Engineer: The target is ferredoxin, with this sequence: MAKFKVEIERPLCIACENCVNTCPEFWEMADDVFSHLKGSKKIGENEEREMDDVKCNIEAAESCPATCIHVYENGKKRI

The starting design is a 66-residue minibinder: SNRRARVIRIGARNILRRLYGNLPALERAIAIVTKQIKEARDDPREVEAFKEMRRMLQDRAAELRQ

The predicted pose of the binder on its target:
Amino acid sequence: MAKFKVEIERPLCIACENCVNTCPEFWEMADDVFSHLKGSKKIGENEEREMDDVKCNIEAAESCPATCIHVYENGKKRI
Amino acid sequence: SNRRARVIRIGARNILRRLYGNLPALERAIAIVTKQIKEARDDPREVEAFKEMRRMLQDRAAELRQ
């Protein structure tokens, strides 16, 4: 089991680009104008990605005005 | 919080640039921001920042509808 899971609730994204500017290694804007988590799997309308090193994803989540990006550490919500 | 209010204001300029001619996306963003105003409830700095963002988006959407 990976140490971290990053999630975006894409229906809540307002396209502010803060996550991409903060964490371009993991975030990009998709063709539909909204944020996409690189290398993620789709879970319903959300996207999720597991990783062992969270890198800049805490900062990406903190930068989101719509609070639509979440990080779980060992299964517990960190943000 | 003041940190959250700053994050909201930084985002507003990017949203306007990104969604400039995209009326459906502007309307979606307006709806989301309206919900965020309700969720910010007792934080007047966040409410004010979101209301400023909504006003900017609404003005742009109105221009496109003309």

How does it sit?

Analyst: All the structures and binding effects here are computed predictions, not measurements. Helix 1 runs along target Ile14, Cys16 and Glu17 and also reaches Ser63 to Pro65. Helix 2 covers target Leu12, Ile14 and Ala66, while helix 3 meets Ile14 and Pro65.

Engineer: Binder Gln36, in helix 2, rests against target Ala66. What does Q36Y do?

Analyst: It scores far below the starting design. The mutant has no reliable placement, so contacts cannot explain why, though the ring may be too bulky.

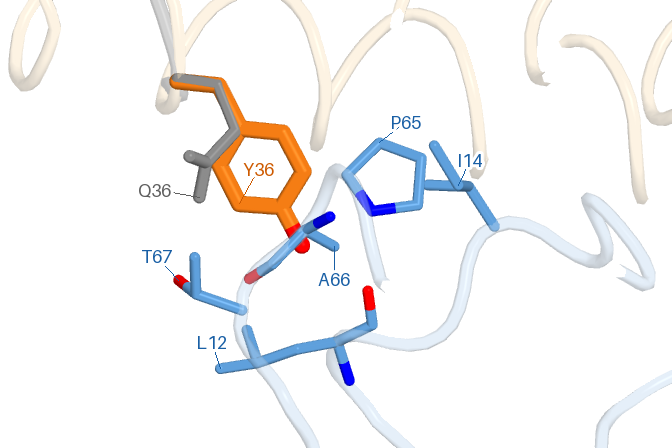
Q36Y overlaid on the earlier pose, with the old side chain gray, the new one orange, and target residues including Ala66 and Thr67 blue. The close-ups each come from a single predicted structure, whose polar contacts are dashed; a bond that most other predictions lack is treated as absent in the text.

Engineer: And G11R? This helix 1 glycine just grazes target Cys16 and Asn18.

Analyst: The edit is predicted to be strongly deleterious. No convincing complex emerges, perhaps because the helix lies too close to the target to admit arginine.

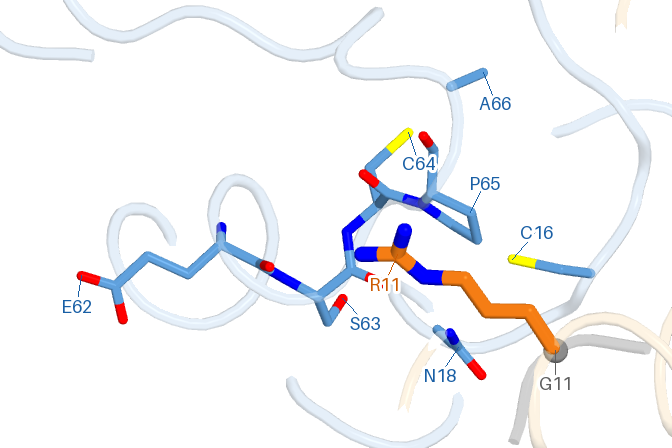
G11R overlaid on the earlier pose, near target Cys16 and Asn18.

Engineer: In helix 3, Phe50 lies against target Pro65. How does F50Y fare?

Analyst: The modelled interface improves greatly, and this mutant becomes the incumbent, the base for further edits. Tyrosine keeps the packing and hydrogen-bonds to the Pro65 backbone, probably anchoring the ring through its hydroxyl. Binder Ile32 and Met53 gain contacts, while Arg4, Val7 and Arg28 lose some.

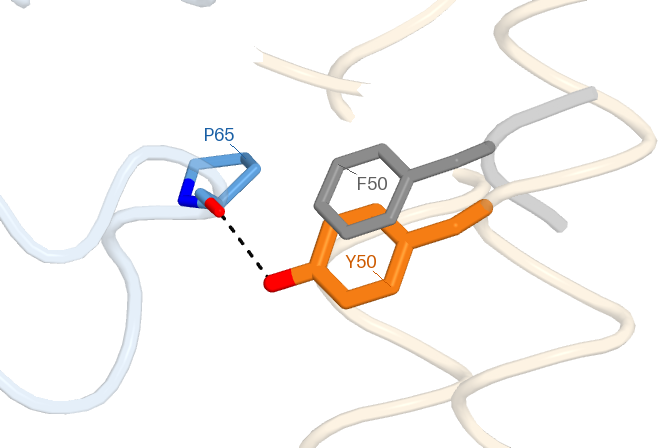
F50Y beside target Pro65.

Engineer: Arg28 in helix 2 now only brushes target Pro11 and Phe34. What about R28G?

Analyst: It scores below the incumbent. Glycine makes no lasting contact, and its flexibility may also weaken the helix.

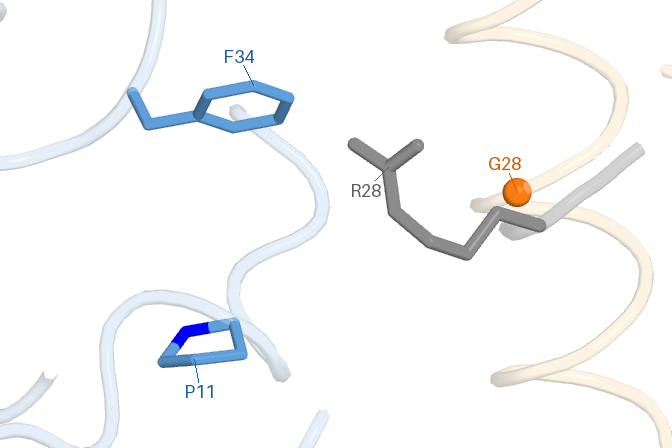
R28G with target Pro11 and Phe34.

Engineer: I32T changes a helix 2 residue nestled among target Leu12, Ile14 and Ala66. What happens?

Analyst: It is predicted to diminish binding. Threonine keeps those neighbours and adds a hydrogen bond to the Leu12 backbone, while contacts shift elsewhere. Isoleucine's fuller nonpolar surface probably suits this patch better.

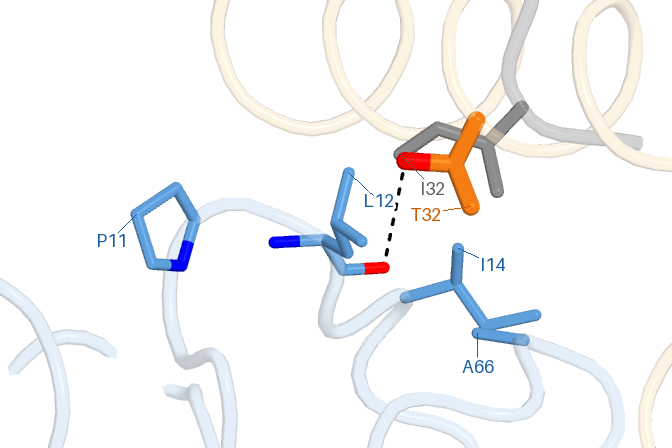
I32T among target Leu12, Ile14 and Ala66.

Engineer: On the same helix, Ala29 touches target Ile14. And A29L?

Analyst: The mutant is far less likely to bind, by the model. It finds no dependable pose, possibly because leucine overfills a tight space.

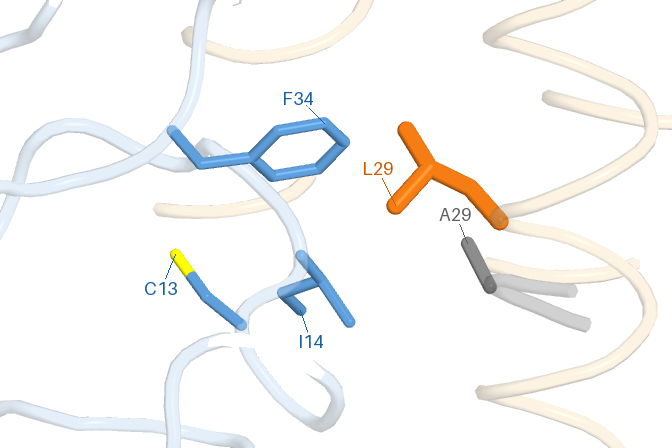
A29L near target Cys13, Ile14 and Phe34.

Engineer: Arg4 in helix 1 hydrogen-bonds to the target backbone at Glu62 and Cys64. What follows from R4F?

Analyst: The modelled interface deteriorates sharply. Phenylalanine cannot donate those bonds and makes no stable contact. Binder Val7 and Arg18 also lose interactions, suggesting that Arg4 helps seat the helix.

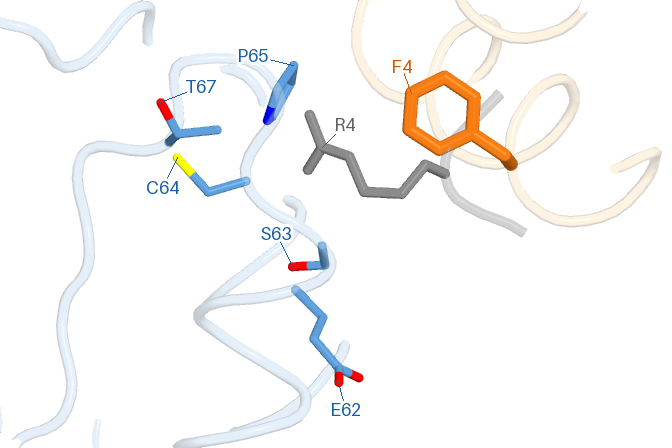
R4F near target Glu62 and Cys64.

Engineer: Further along, binder Arg18 lies against target Ala15, Glu17, Met29 and Val33, with a salt bridge to Glu17 and a hydrogen bond to the Val33 backbone. How about R18F?

Analyst: That is predicted to be deleterious. The ring preserves the packing but neither polar interaction, which likely accounts for the drop.

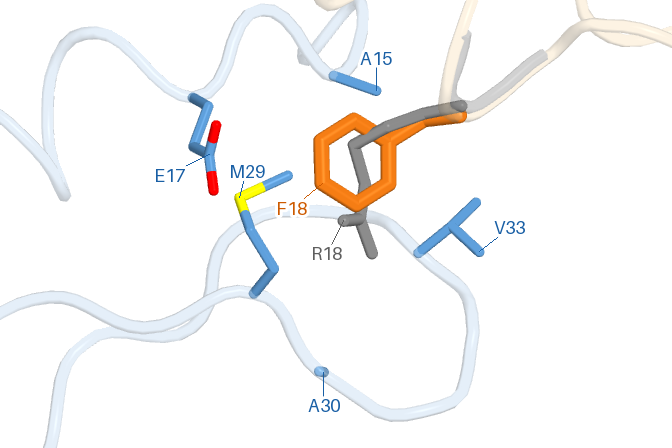
R18F with target Ala15, Glu17, Met29 and Val33.

Engineer: Back at binder Arg4 and its bonds to target Glu62 and Cys64, what does R4H do?

Analyst: It scores far below the incumbent. Histidine hardly reaches either residue, and binder Arg18 loses its backbone bond. Both replacements suggest that this position needs a long hydrogen-bond donor.

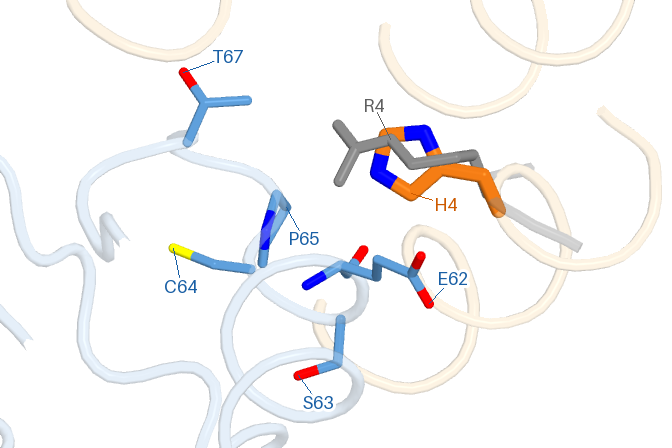
R4H near target Glu62 and Cys64.

Engineer: Asn14 in helix 1 contacts target Cys16 and Glu17, bonding to the Cys16 backbone. And N14Y?

Analyst: Binding is predicted to diminish greatly. Tyrosine touches both residues but loses the hydrogen bond. Binder Arg18 loses its backbone bond too, although Arg28 gains contacts. The compact amide seems better matched to this loop.

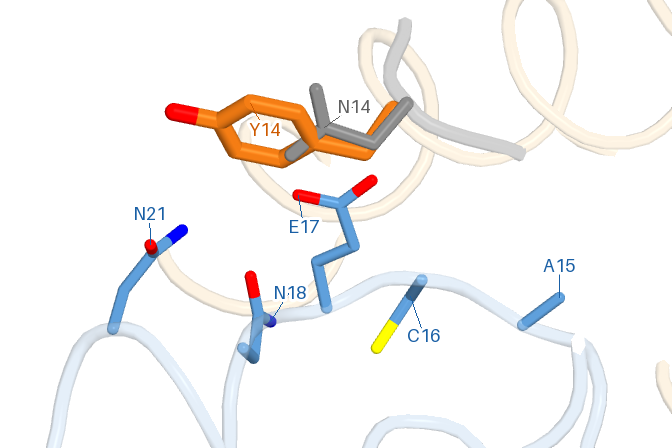
N14Y beside target Cys16 and Glu17.

Engineer: What about E39I, where the helix 2 glutamate skims target Thr67?

Analyst: By the model, this mutant is less likely to bind. Isoleucine has no persistent contact, while binder Gln36 gains a bond to the backbone of target Ala66. The contacts leave the decline unexplained.

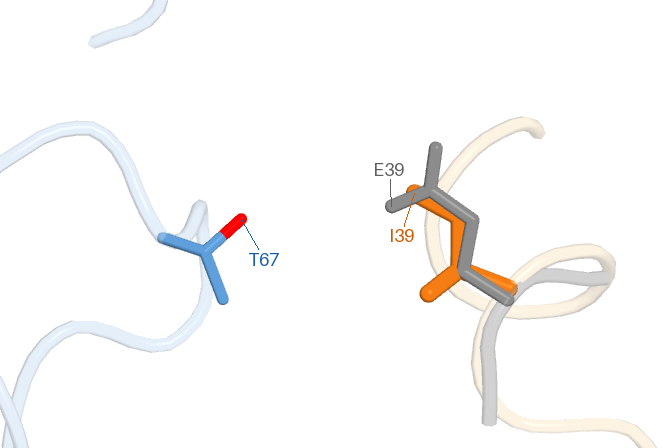
E39I near target Thr67.

Engineer: Binder Tyr50 both leans on target Pro65 and bonds to its backbone. How does Y50H compare?

Analyst: It scores far below the incumbent. Histidine retains the hydrogen bond but loses the packing, so the bond alone appears insufficient.

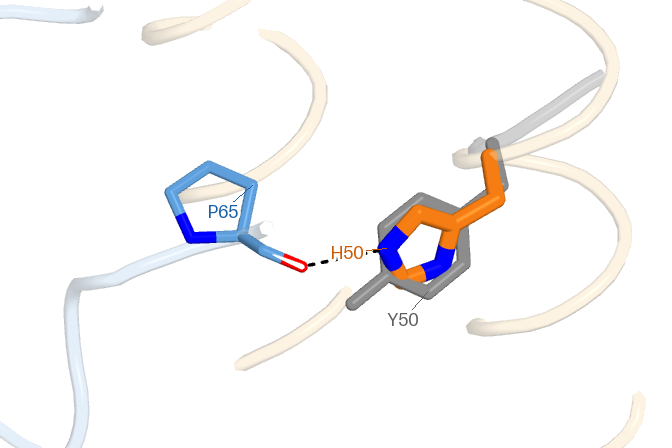
Y50H beside target Pro65.

Engineer: The binder's own Val33, in helix 2, has only glancing contact with target Ile14. What does V33K do?

Analyst: It is predicted to be highly deleterious. The binder has no trustworthy placement; a long, charged side chain may be hard to accommodate beside that nonpolar residue.

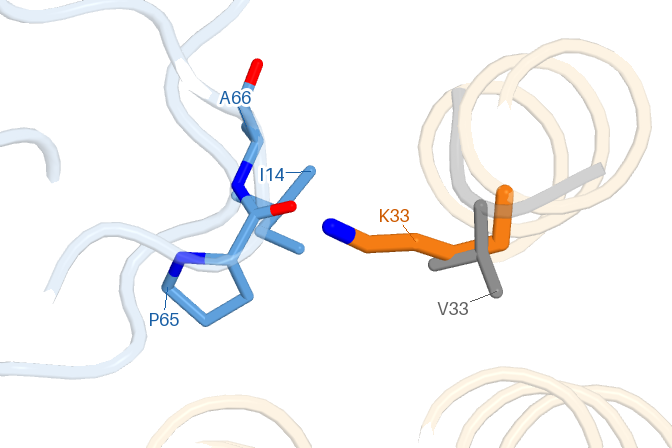
V33K overlaid on the earlier pose, near target Ile14, Pro65 and Ala66.

Engineer: And Y50I, replacing the binder ring that sits on and bonds to target Pro65?

Analyst: The modelled interface deteriorates severely. Isoleucine holds no steady contact. Of the four residues seen here, only tyrosine supplies both packing and a hydrogen bond, its likely advantage.

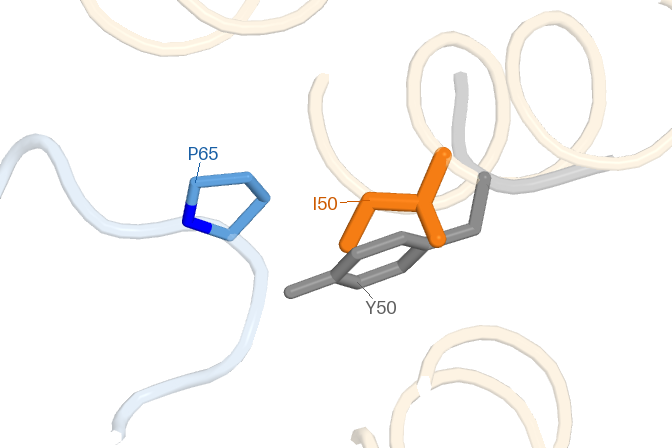
Y50I near target Pro65.

Engineer: Gln58 in helix 3 has no regular target partner. What about Q58E?

Analyst: The edit is predicted to be neutral and is not carried forward. Glutamate also stays clear of the target, presumably why the charge matters little.

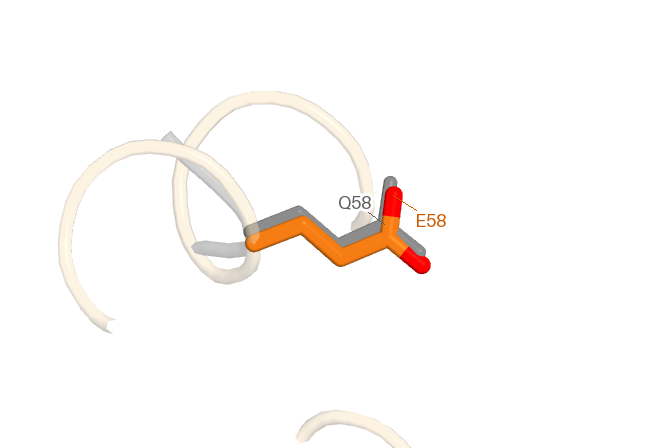
Q58E, with no target residue close enough to show.

Engineer: How does R28Y fare, given binder Arg28's faint contact with target Pro11 and Phe34?

Analyst: The model makes it much less likely to bind. Tyrosine forms a hydrogen bond to the Pro11 backbone, so the contacts offer no clear reason. Together with glycine, it suggests arginine contributes more than its light touch implies.

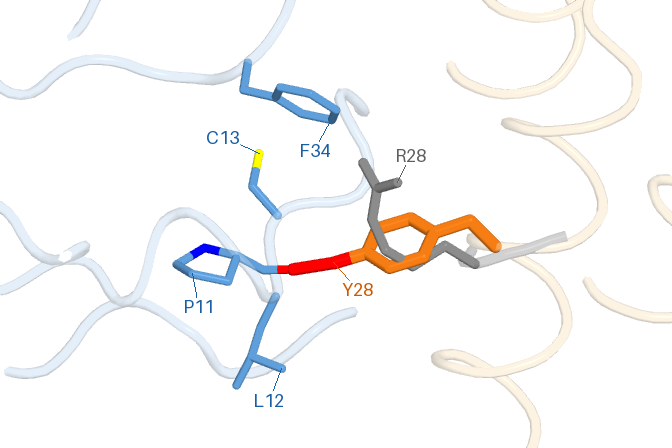
R28Y with target Pro11 and Phe34.

Engineer: Ile15 in helix 1 presses against target Ile14 and Cys16. What does I15T do?

Analyst: It is predicted to boost binding and joins F50Y in the incumbent. Threonine gives up Cys16 but still touches Ile14 and hydrogen-bonds to its backbone, plausibly satisfying a polar group that isoleucine cannot. Binder Gln36 gains a bond to the backbone of target Ala66, and binder Met53 shifts from target Pro65 to Ile14.

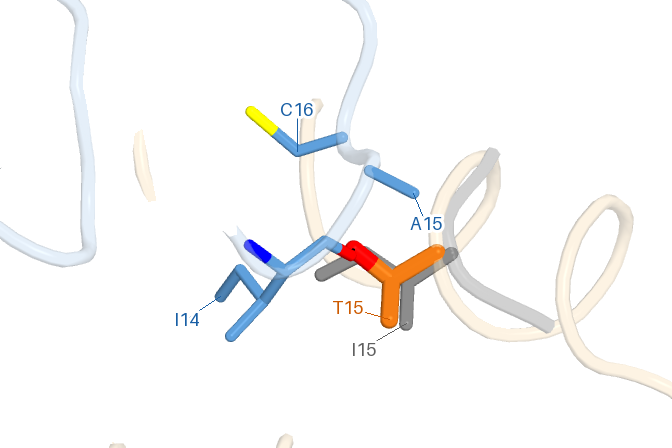
I15T beside target Ile14, Ala15 and Cys16.

Engineer: Binder Ile32 still meets target Leu12, Ile14 and Ala66. And I32Y?

Analyst: It scores far below the new incumbent, with no credible bound arrangement. Taken with threonine, this suggests a site sized for a medium, nonpolar side chain.

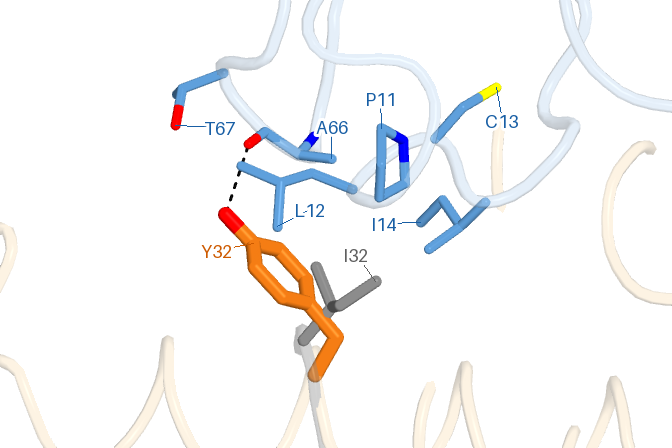
I32Y among target Leu12, Ile14 and Ala66.

Engineer: Which design ranks highest overall?

Analyst: F50Y/I15T, which scores far above the start and has a confidently predicted interface: SNRRARVIRIGARNTLRRLYGNLPALERAIAIVTKQIKEARDDPREVEAYKEMRRMLQDRAAELRQ

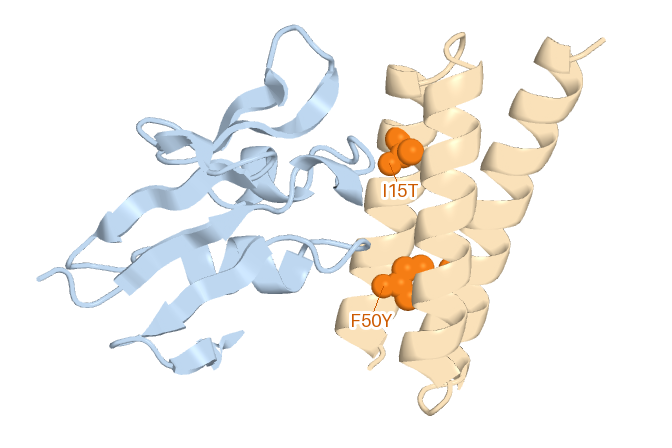
The final complex, with the target pale blue, the binder pale orange, and the F50Y/I15T side chains as orange spheres.

Engineer: So what does this target want from a binder?

Analyst: The predictions favor hydrogen bonds to its backbone, combined with snug packing around target Ile14 and Pro65. On the binder, that means tyrosine at 50 for both roles, small polar Asn14 and Thr15 along the target loop, and long donors at Arg4 and Arg18, the latter also pairing with target Glu17.

They also favor keeping binder Gly11 and Ala29 small, Ile32 and Val33 aliphatic, and Arg28, Gln36 and Glu39 as they are, though the reasons there are less clear. They disfavor added bulk or charge where the helices approach the target closely, and aromatic rings in place of flexible polar side chains. An extra hydrogen bond is no guarantee: threonine makes one at both binder positions 15 and 32, yet is predicted to help only at 15.